# A nanobody against a YtkA-like domain

A methionine in a loop rich in methionine and proline is the landmark of this site on a bacterial YtkA-like domain-containing protein. Our binder, a nanobody, meets that loop and the neighbouring strands.

Target sequence: MKKLAALFLVSVLGVMGLNAWEQTLKANDLEVKIKSVGNPIKGDNTFILSPTLKGKALEKAIVRVQFMMPEMPGMPAMKEMAQVSEKNGLYEAKTNLSMNGTWQVRVDIKSKEGQVYRAKTSLDL

Starting nanobody: QVQLQESGGGLVQAGGSLRVSCAASGRTDSRWVLAWFRQAPGKEREFLAAMFYAGDTYYGDSVRGRFTISRDYAKNSVDLQLDGLRPEDTAVYYCAAIKLRLSGDDASYSIYWGQGTQVTVSS

Structure prediction before any mutation:
């Protein structure tokens, strides 16, 4: 069985500026819906991720969510790795975002079968 | 697109103070950081301070406590207050607009420089 994941980065911008932040990300056959609980803020945030593979919820996966601002001249990169917990194929990601501005959001998912998926989007605070 | 105009440079005695201003025109949003740098003769450009969207600030180590970045709403500018000036602070002071670039494989940035304003500190 091939364990080598087909890495396919697809970023889809959702509708921003409504009551809450929500994105739909795709990587090969994987679709990940990610939404904030409430409006995203500087400080503590909670996000809910709903990964599906061919229409089925992806249970018992390893899900990592990283928020990043890149290194800029004289200013180090800022990286925040969310703490993630699962309940029945829904993944709750919690993190503290230390600054207002635009963060890159990276979602890395490894299925229980070892398949790796990566997707990126952005979050404006 | 962002256009930058520095002002407020000049000649000042050691121990004195000066305020340099950076007026930024054009559309700015959460992807833009406004920053101050300086370049002394024969030296590389040095980061001083940054104003992030919504007012968050970051200071370089060498100027913490002496220089203060702030927003002037009346002038629609981001200013750097230079206190306790010394001859070694003599430099061209540059405003920069840094735009976050998040669409590539890795997050990166673009940087756009103003023309600079000369600050000369006499002993």

All structures and binding effects here are computed predictions, not experimental findings. Numbering is sequential along each chain, without an antibody scheme. Each mutant is made from the best nanobody so far, called the template.

## CDR1 and CDR2

Q: Binder Ser30 touches target Gly101 and hydrogen-bonds to Thr102 and Asp124. Would p.Ser30Asn be expected to raise or lower binding?

A: Lower it. Asparagine reaches the backbone of target Leu125 but loses the backbone pairing with Thr102, perhaps because it is too long.

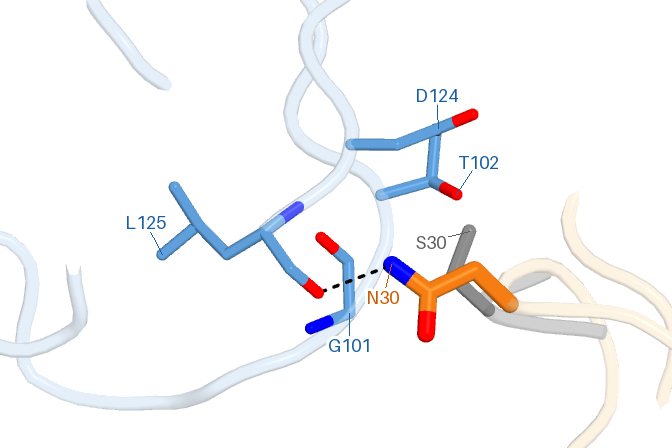
Binder p.Ser30Asn, old side chain gray and new orange, with target Gly101, Thr102, Asp124 and Leu125 in blue. Here and below, any dashes link polar atoms that lie close in one sampled model; the text follows the consensus of the predictions, so the two can differ.

Q: Binder Tyr58 rests against target Met75 and Pro76. Could p.Tyr58His weaken the interaction?

A: Yes, it is predicted to. Histidine keeps only Met75, its smaller ring apparently unable to cover the proline too.

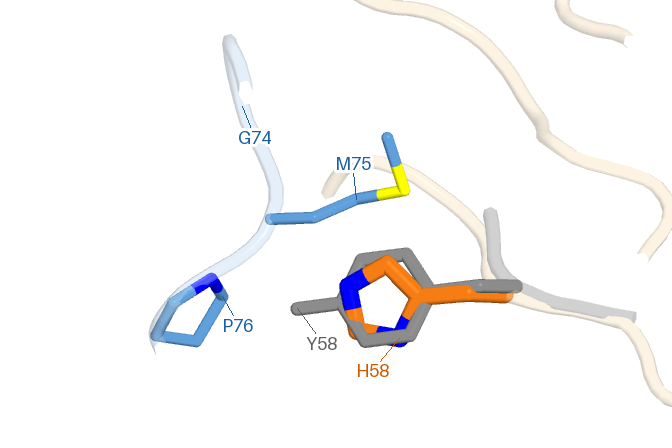
Binder p.Tyr58His beside target Gly74, Met75 and Pro76.

## CDR3 across loop and strands

Q: Binder Ile98 touches target Met72, while binder Leu102 lies on target Thr102 and Gln104. What does p.Ile98Leu/p.Leu102Met do to binding strength?

A: Predicted strength increases, and this becomes the template. Leu98 keeps Met72, while Met102 adds target Trp103, Ser122 and a backbone hydrogen bond to Gln104. Flexible methionine may fit the strands better, though neither mutation is tested alone.

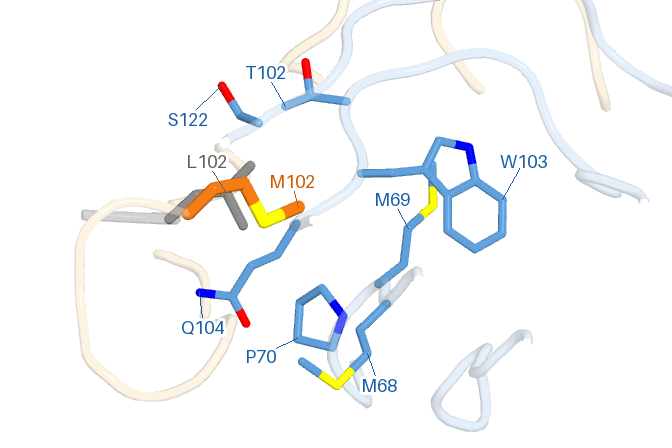
Binder p.Leu102Met with target Thr102, Trp103, Gln104 and Ser122.

## The polar edge of CDR2

Q: Binder Asp56 forms a salt bridge with target Lys42, hydrogen-bonds to Asn100 and touches Met99, which binder Thr57 grazes. Does binding rise after p.Asp56Gln/p.Thr57Leu?

A: No, it falls sharply in the model. The nanobody shifts, Gln56 retains only Met99, and Leu57 finds no lasting partner. Losing the charge may contribute.

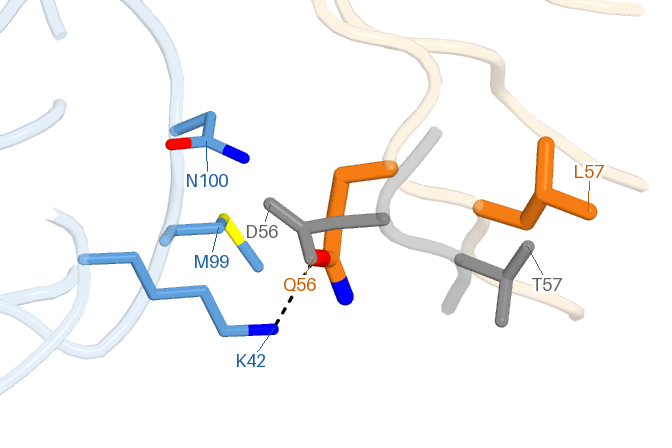
Binder p.Asp56Gln/p.Thr57Leu near target Lys42, Met99 and Asn100.

Q: Does p.Asp56Glu undermine what the template's aspartate achieves with target Lys42 and Asn100?

A: Yes, predicted binding suffers badly. No reliable placement emerges, so contacts cannot explain why. Since glutamate keeps the charge, length probably matters.

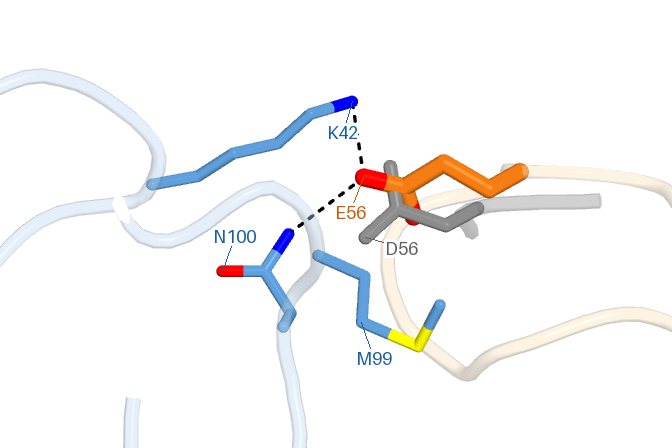
Binder p.Asp56Glu with target Lys42, Met99 and Asn100.

## The methionine loop and adjacent strands

Q: Binder Leu98 sits against target Met72. Is the effect of p.Leu98Trp on affinity positive, negative or null?

A: Strongly negative, as computed. Tryptophan adds target Pro73 and Met75, but binder Ser30 loses backbone bonds to target Thr102. The bulky ring may lever CDR1 out of place.

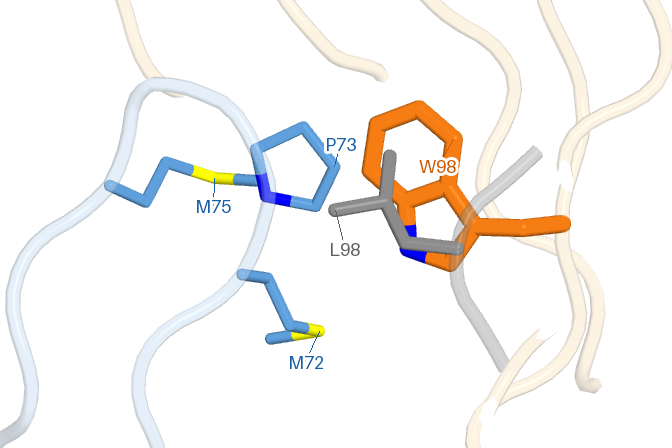
Binder p.Leu98Trp beside target Met72, Pro73 and Met75.

Q: At that same contact with target Met72, would p.Leu98Met be expected to raise or lower binding?

A: Probably lower it. Methionine keeps Met72 and adds target Met75, so the contacts offer no clear explanation.

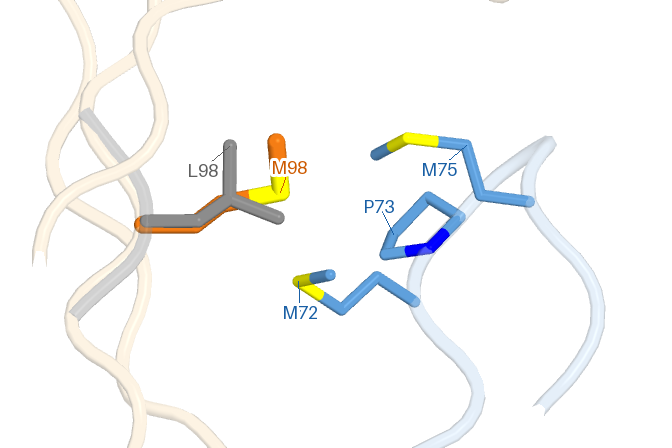
Binder p.Leu98Met beside target Met72, Pro73 and Met75.

Q: Binder Ser30 still bonds to target Thr102 and Asp124. Could p.Ser30Thr weaken the interaction?

A: Yes, greatly, according to the model. Threonine holds Asp124 but loses target Gly101 and the backbone pairing with Thr102. As with asparagine, space seems to be short.

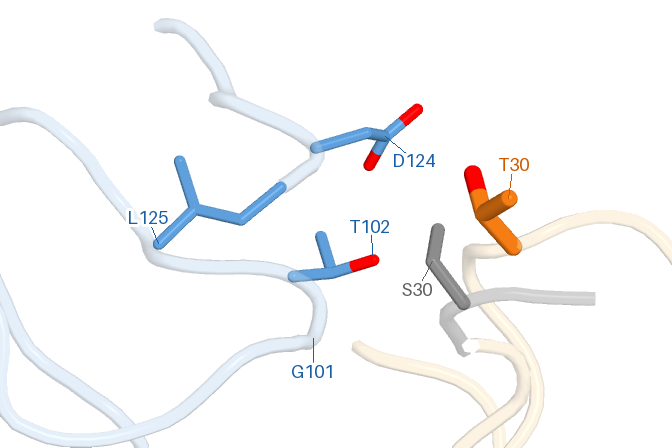
Binder p.Ser30Thr with target Gly101, Thr102 and Asp124.

Q: Binder Leu98 meets target Met72, and binder Ser108 just brushes target Pro70. How does p.Leu98Ser/p.Ser108Pro affect binding strength?

A: Predicted strength drops steeply, leaving no trustworthy bound structure. Lost hydrophobic contact, a backbone constrained by proline, or both could be responsible.

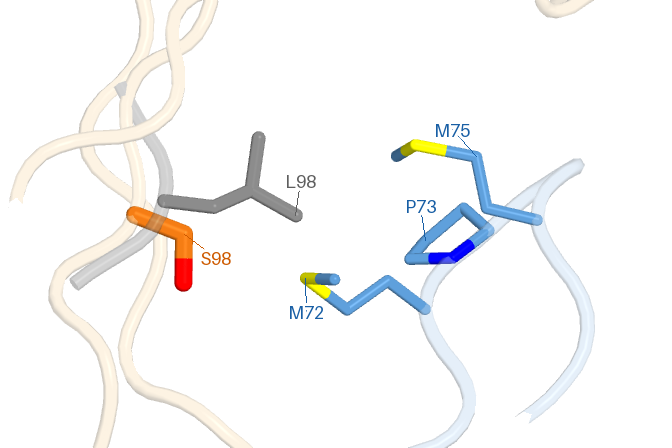
Binder p.Leu98Ser, laid onto the earlier design's pose, with target Met72, Pro73 and Met75.

Q: Binder Ala107 nestles against target Pro70 and Gln104, its backbone hydrogen-bonding to the latter. Does binding rise after p.Ala107Val?

A: No, a large fall is predicted. Valine touches both residues but loses the bond, and binder Ser30 loses backbone bonds too. Branching may crowd this spot.

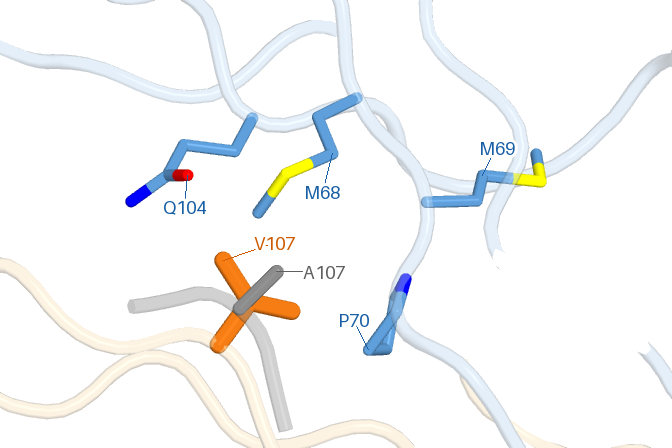
Binder p.Ala107Val near target Pro70 and Gln104.

Q: Binder Ser103 skims target Lys120, and binder Asp106 forms a salt bridge with target Arg106. Does p.Ser103Thr/p.Asp106Leu undermine the template?

A: Yes, severely, in the prediction. Thr103 remains peripheral, while Leu106 has no stable contact. The missing salt bridge is a plausible cause, though the mutations cannot be separated.

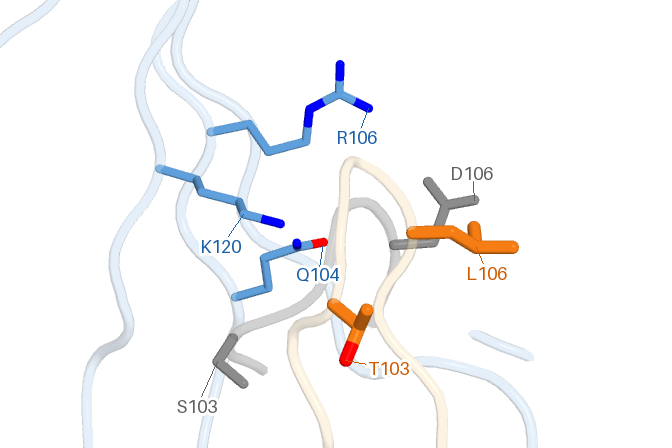
Binder p.Ser103Thr/p.Asp106Leu with target Gln104, Arg106 and Lys120.

Q: Binder Tyr58 covers target Met75 and Pro76, and binder Leu98 touches target Met72. Is the effect of p.Tyr58Gly/p.Leu98Tyr on affinity positive, negative or null?

A: The modelled effect is very negative. Gly58 hardly reaches the target, Tyr98 gains a hydrogen bond to the backbone of target Pro73, and binder Ser30 loses contacts. Both removing one ring and inserting another may hurt.

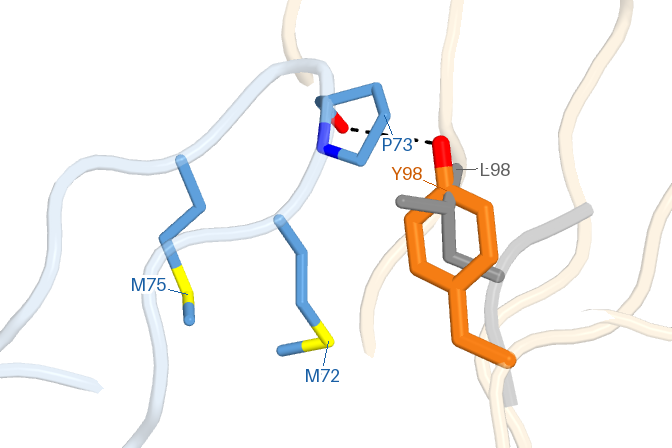
Binder p.Leu98Tyr beside target Met72, Pro73 and Met75.

## The hydrophobic face of CDR2

Q: Binder Ala50 lies against target Met75. Would p.Ala50Pro be expected to raise or lower binding?

A: Lower it, by a lot. Proline loses Met75 and only grazes target Met72. Its ring restricts the backbone and removes an amide hydrogen, possibly distorting the start of CDR2.

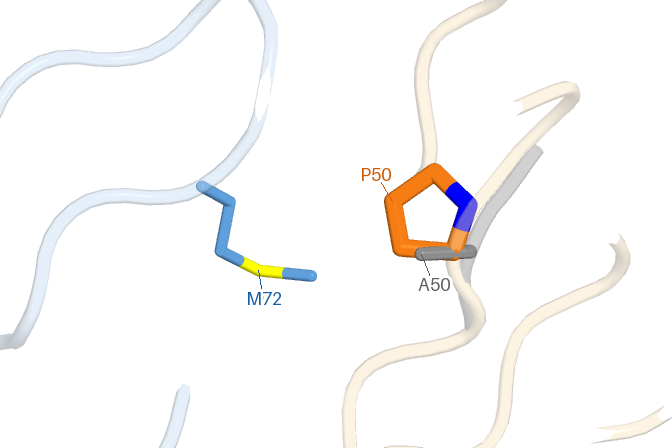
Binder p.Ala50Pro near target Met72, with the old binder laid onto the new pose.

Q: Binder Phe52 contacts target Met72, Met75 and Met99. Could p.Phe52Leu weaken the interaction?

A: Yes, it should weaken it considerably. Leucine keeps only Met75, suggesting that spanning these methionines takes a broad aromatic ring, a good partner for sulfur.

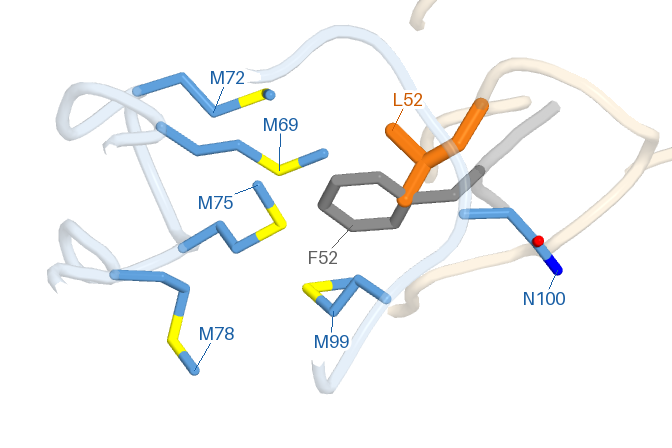
Binder p.Phe52Leu among target Met69, Met72, Met75, Met78 and Met99.

## Around target Thr102 and Met72

Q: Binder Arg31 leans on target Thr102. What impact does p.Arg31Ser have on binding strength?

A: Predicted strength increases, and the template takes on this mutation. The backbone of Ser31 hydrogen-bonds to Thr102. Arginine pairs with target Asp124 in several mutants that lose Ser30 contacts, so removing it may discourage a competing arrangement.

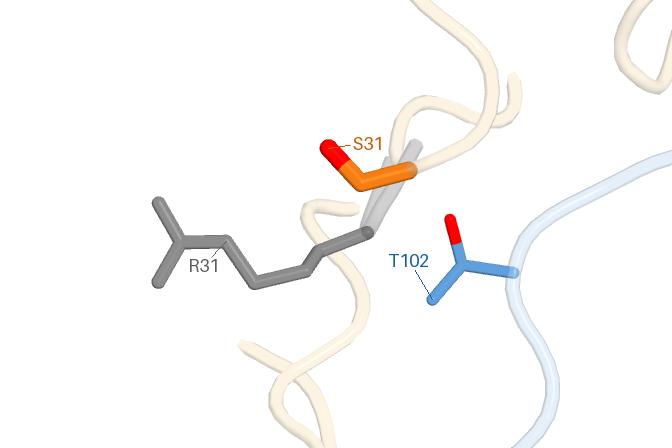
Binder p.Arg31Ser beside target Thr102.

Q: Binder Leu98 still rests on target Met72. Does binding rise after p.Leu98Lys?

A: No, computed binding plunges, and the model cannot place the nanobody with confidence. Burying a charge against this greasy loop is presumably costly.

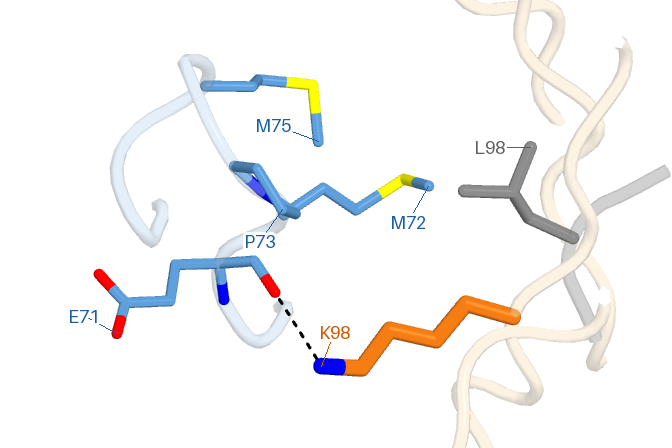
Binder p.Leu98Lys with target Glu71, Met72, Pro73 and Met75.

Q: Binder Met102 stretches over target Thr102, Trp103, Gln104 and Ser122. Does p.Met102Asn undermine the template's hold?

A: Yes, the predicted loss is large. Asparagine makes just a hydrogen bond to Gln104, and seems too short and polar to cover this surface.

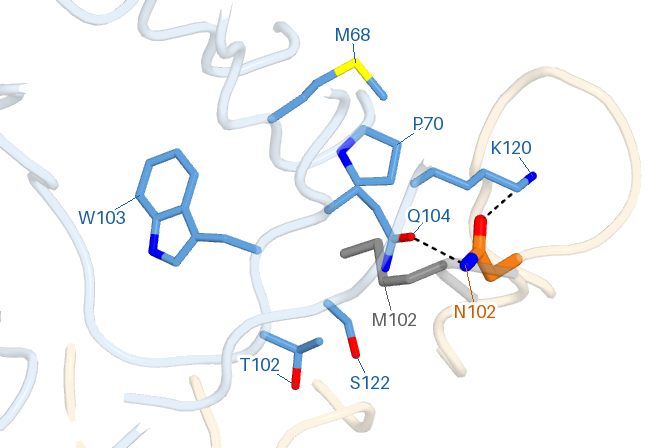
Binder p.Met102Asn with target Thr102, Trp103, Gln104 and Ser122.

Q: Binder Phe52 now touches target Met69, Met72, Met75, Met78 and Met99, while binder Ala107 meets target Pro70 and Gln104. Is the effect of p.Phe52Tyr/p.Ala107Gly on affinity positive, negative or null?

A: Negative, by prediction. Tyr52 loses Met75 and Met78, and Gly107 keeps only its backbone bond to Gln104. Either the added hydroxyl or the missing methyl could be the cause.

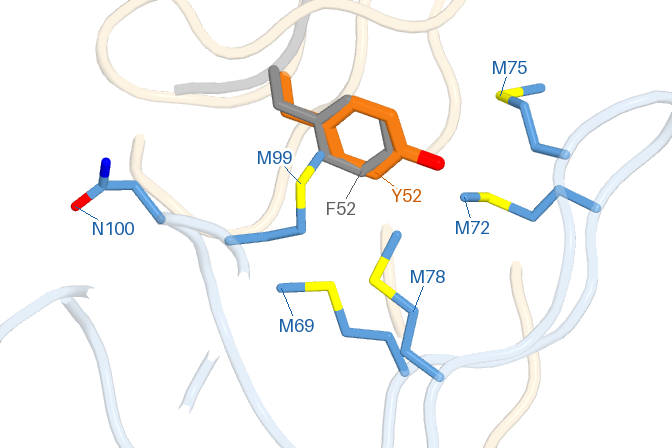
Binder p.Phe52Tyr among target Met69, Met72, Met75, Met78 and Met99.

## The whole interface

The best design carries p.Arg31Ser/p.Ile98Leu/p.Leu102Met and is predicted to bind far better than the starting nanobody.

Final sequence: QVQLQESGGGLVQAGGSLRVSCAASGRTDSSWVLAWFRQAPGKEREFLAAMFYAGDTYYGDSVRGRFTISRDYAKNSVDLQLDGLRPEDTAVYYCAALKLRMSGDDASYSIYWGQGTQVTVSS

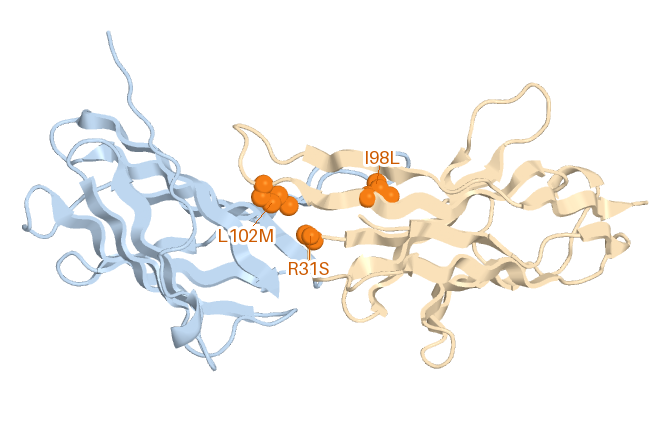
The final complex, target pale blue and binder pale orange, with side chains that differ from the start as orange spheres.

Around the target's methionine loop, the predictions favor a closely fitted hydrophobic surface: aromatic Phe52 and Tyr58, small Ala50 and medium-sized Leu98. Binder Phe37, Phe47, Leu100 and Tyr109 complete it, although no mutant tests them.

Along the strands, they favor serines at binder positions 30 and 31 for hydrogen bonding, long nonpolar Met102 and compact Ala107. They also favor keeping binder Asp56 opposite target Lys42 and, less certainly, binder Asp106 opposite target Arg106.

They argue against enlarging binder positions 30, 56 or 107, shrinking the rings at 52 or 58, placing proline at 50, or putting a large ring or lysine at 98. Extra local contacts do not appear to pay when they cost binder Ser30 its backbone pairing with target Thr102.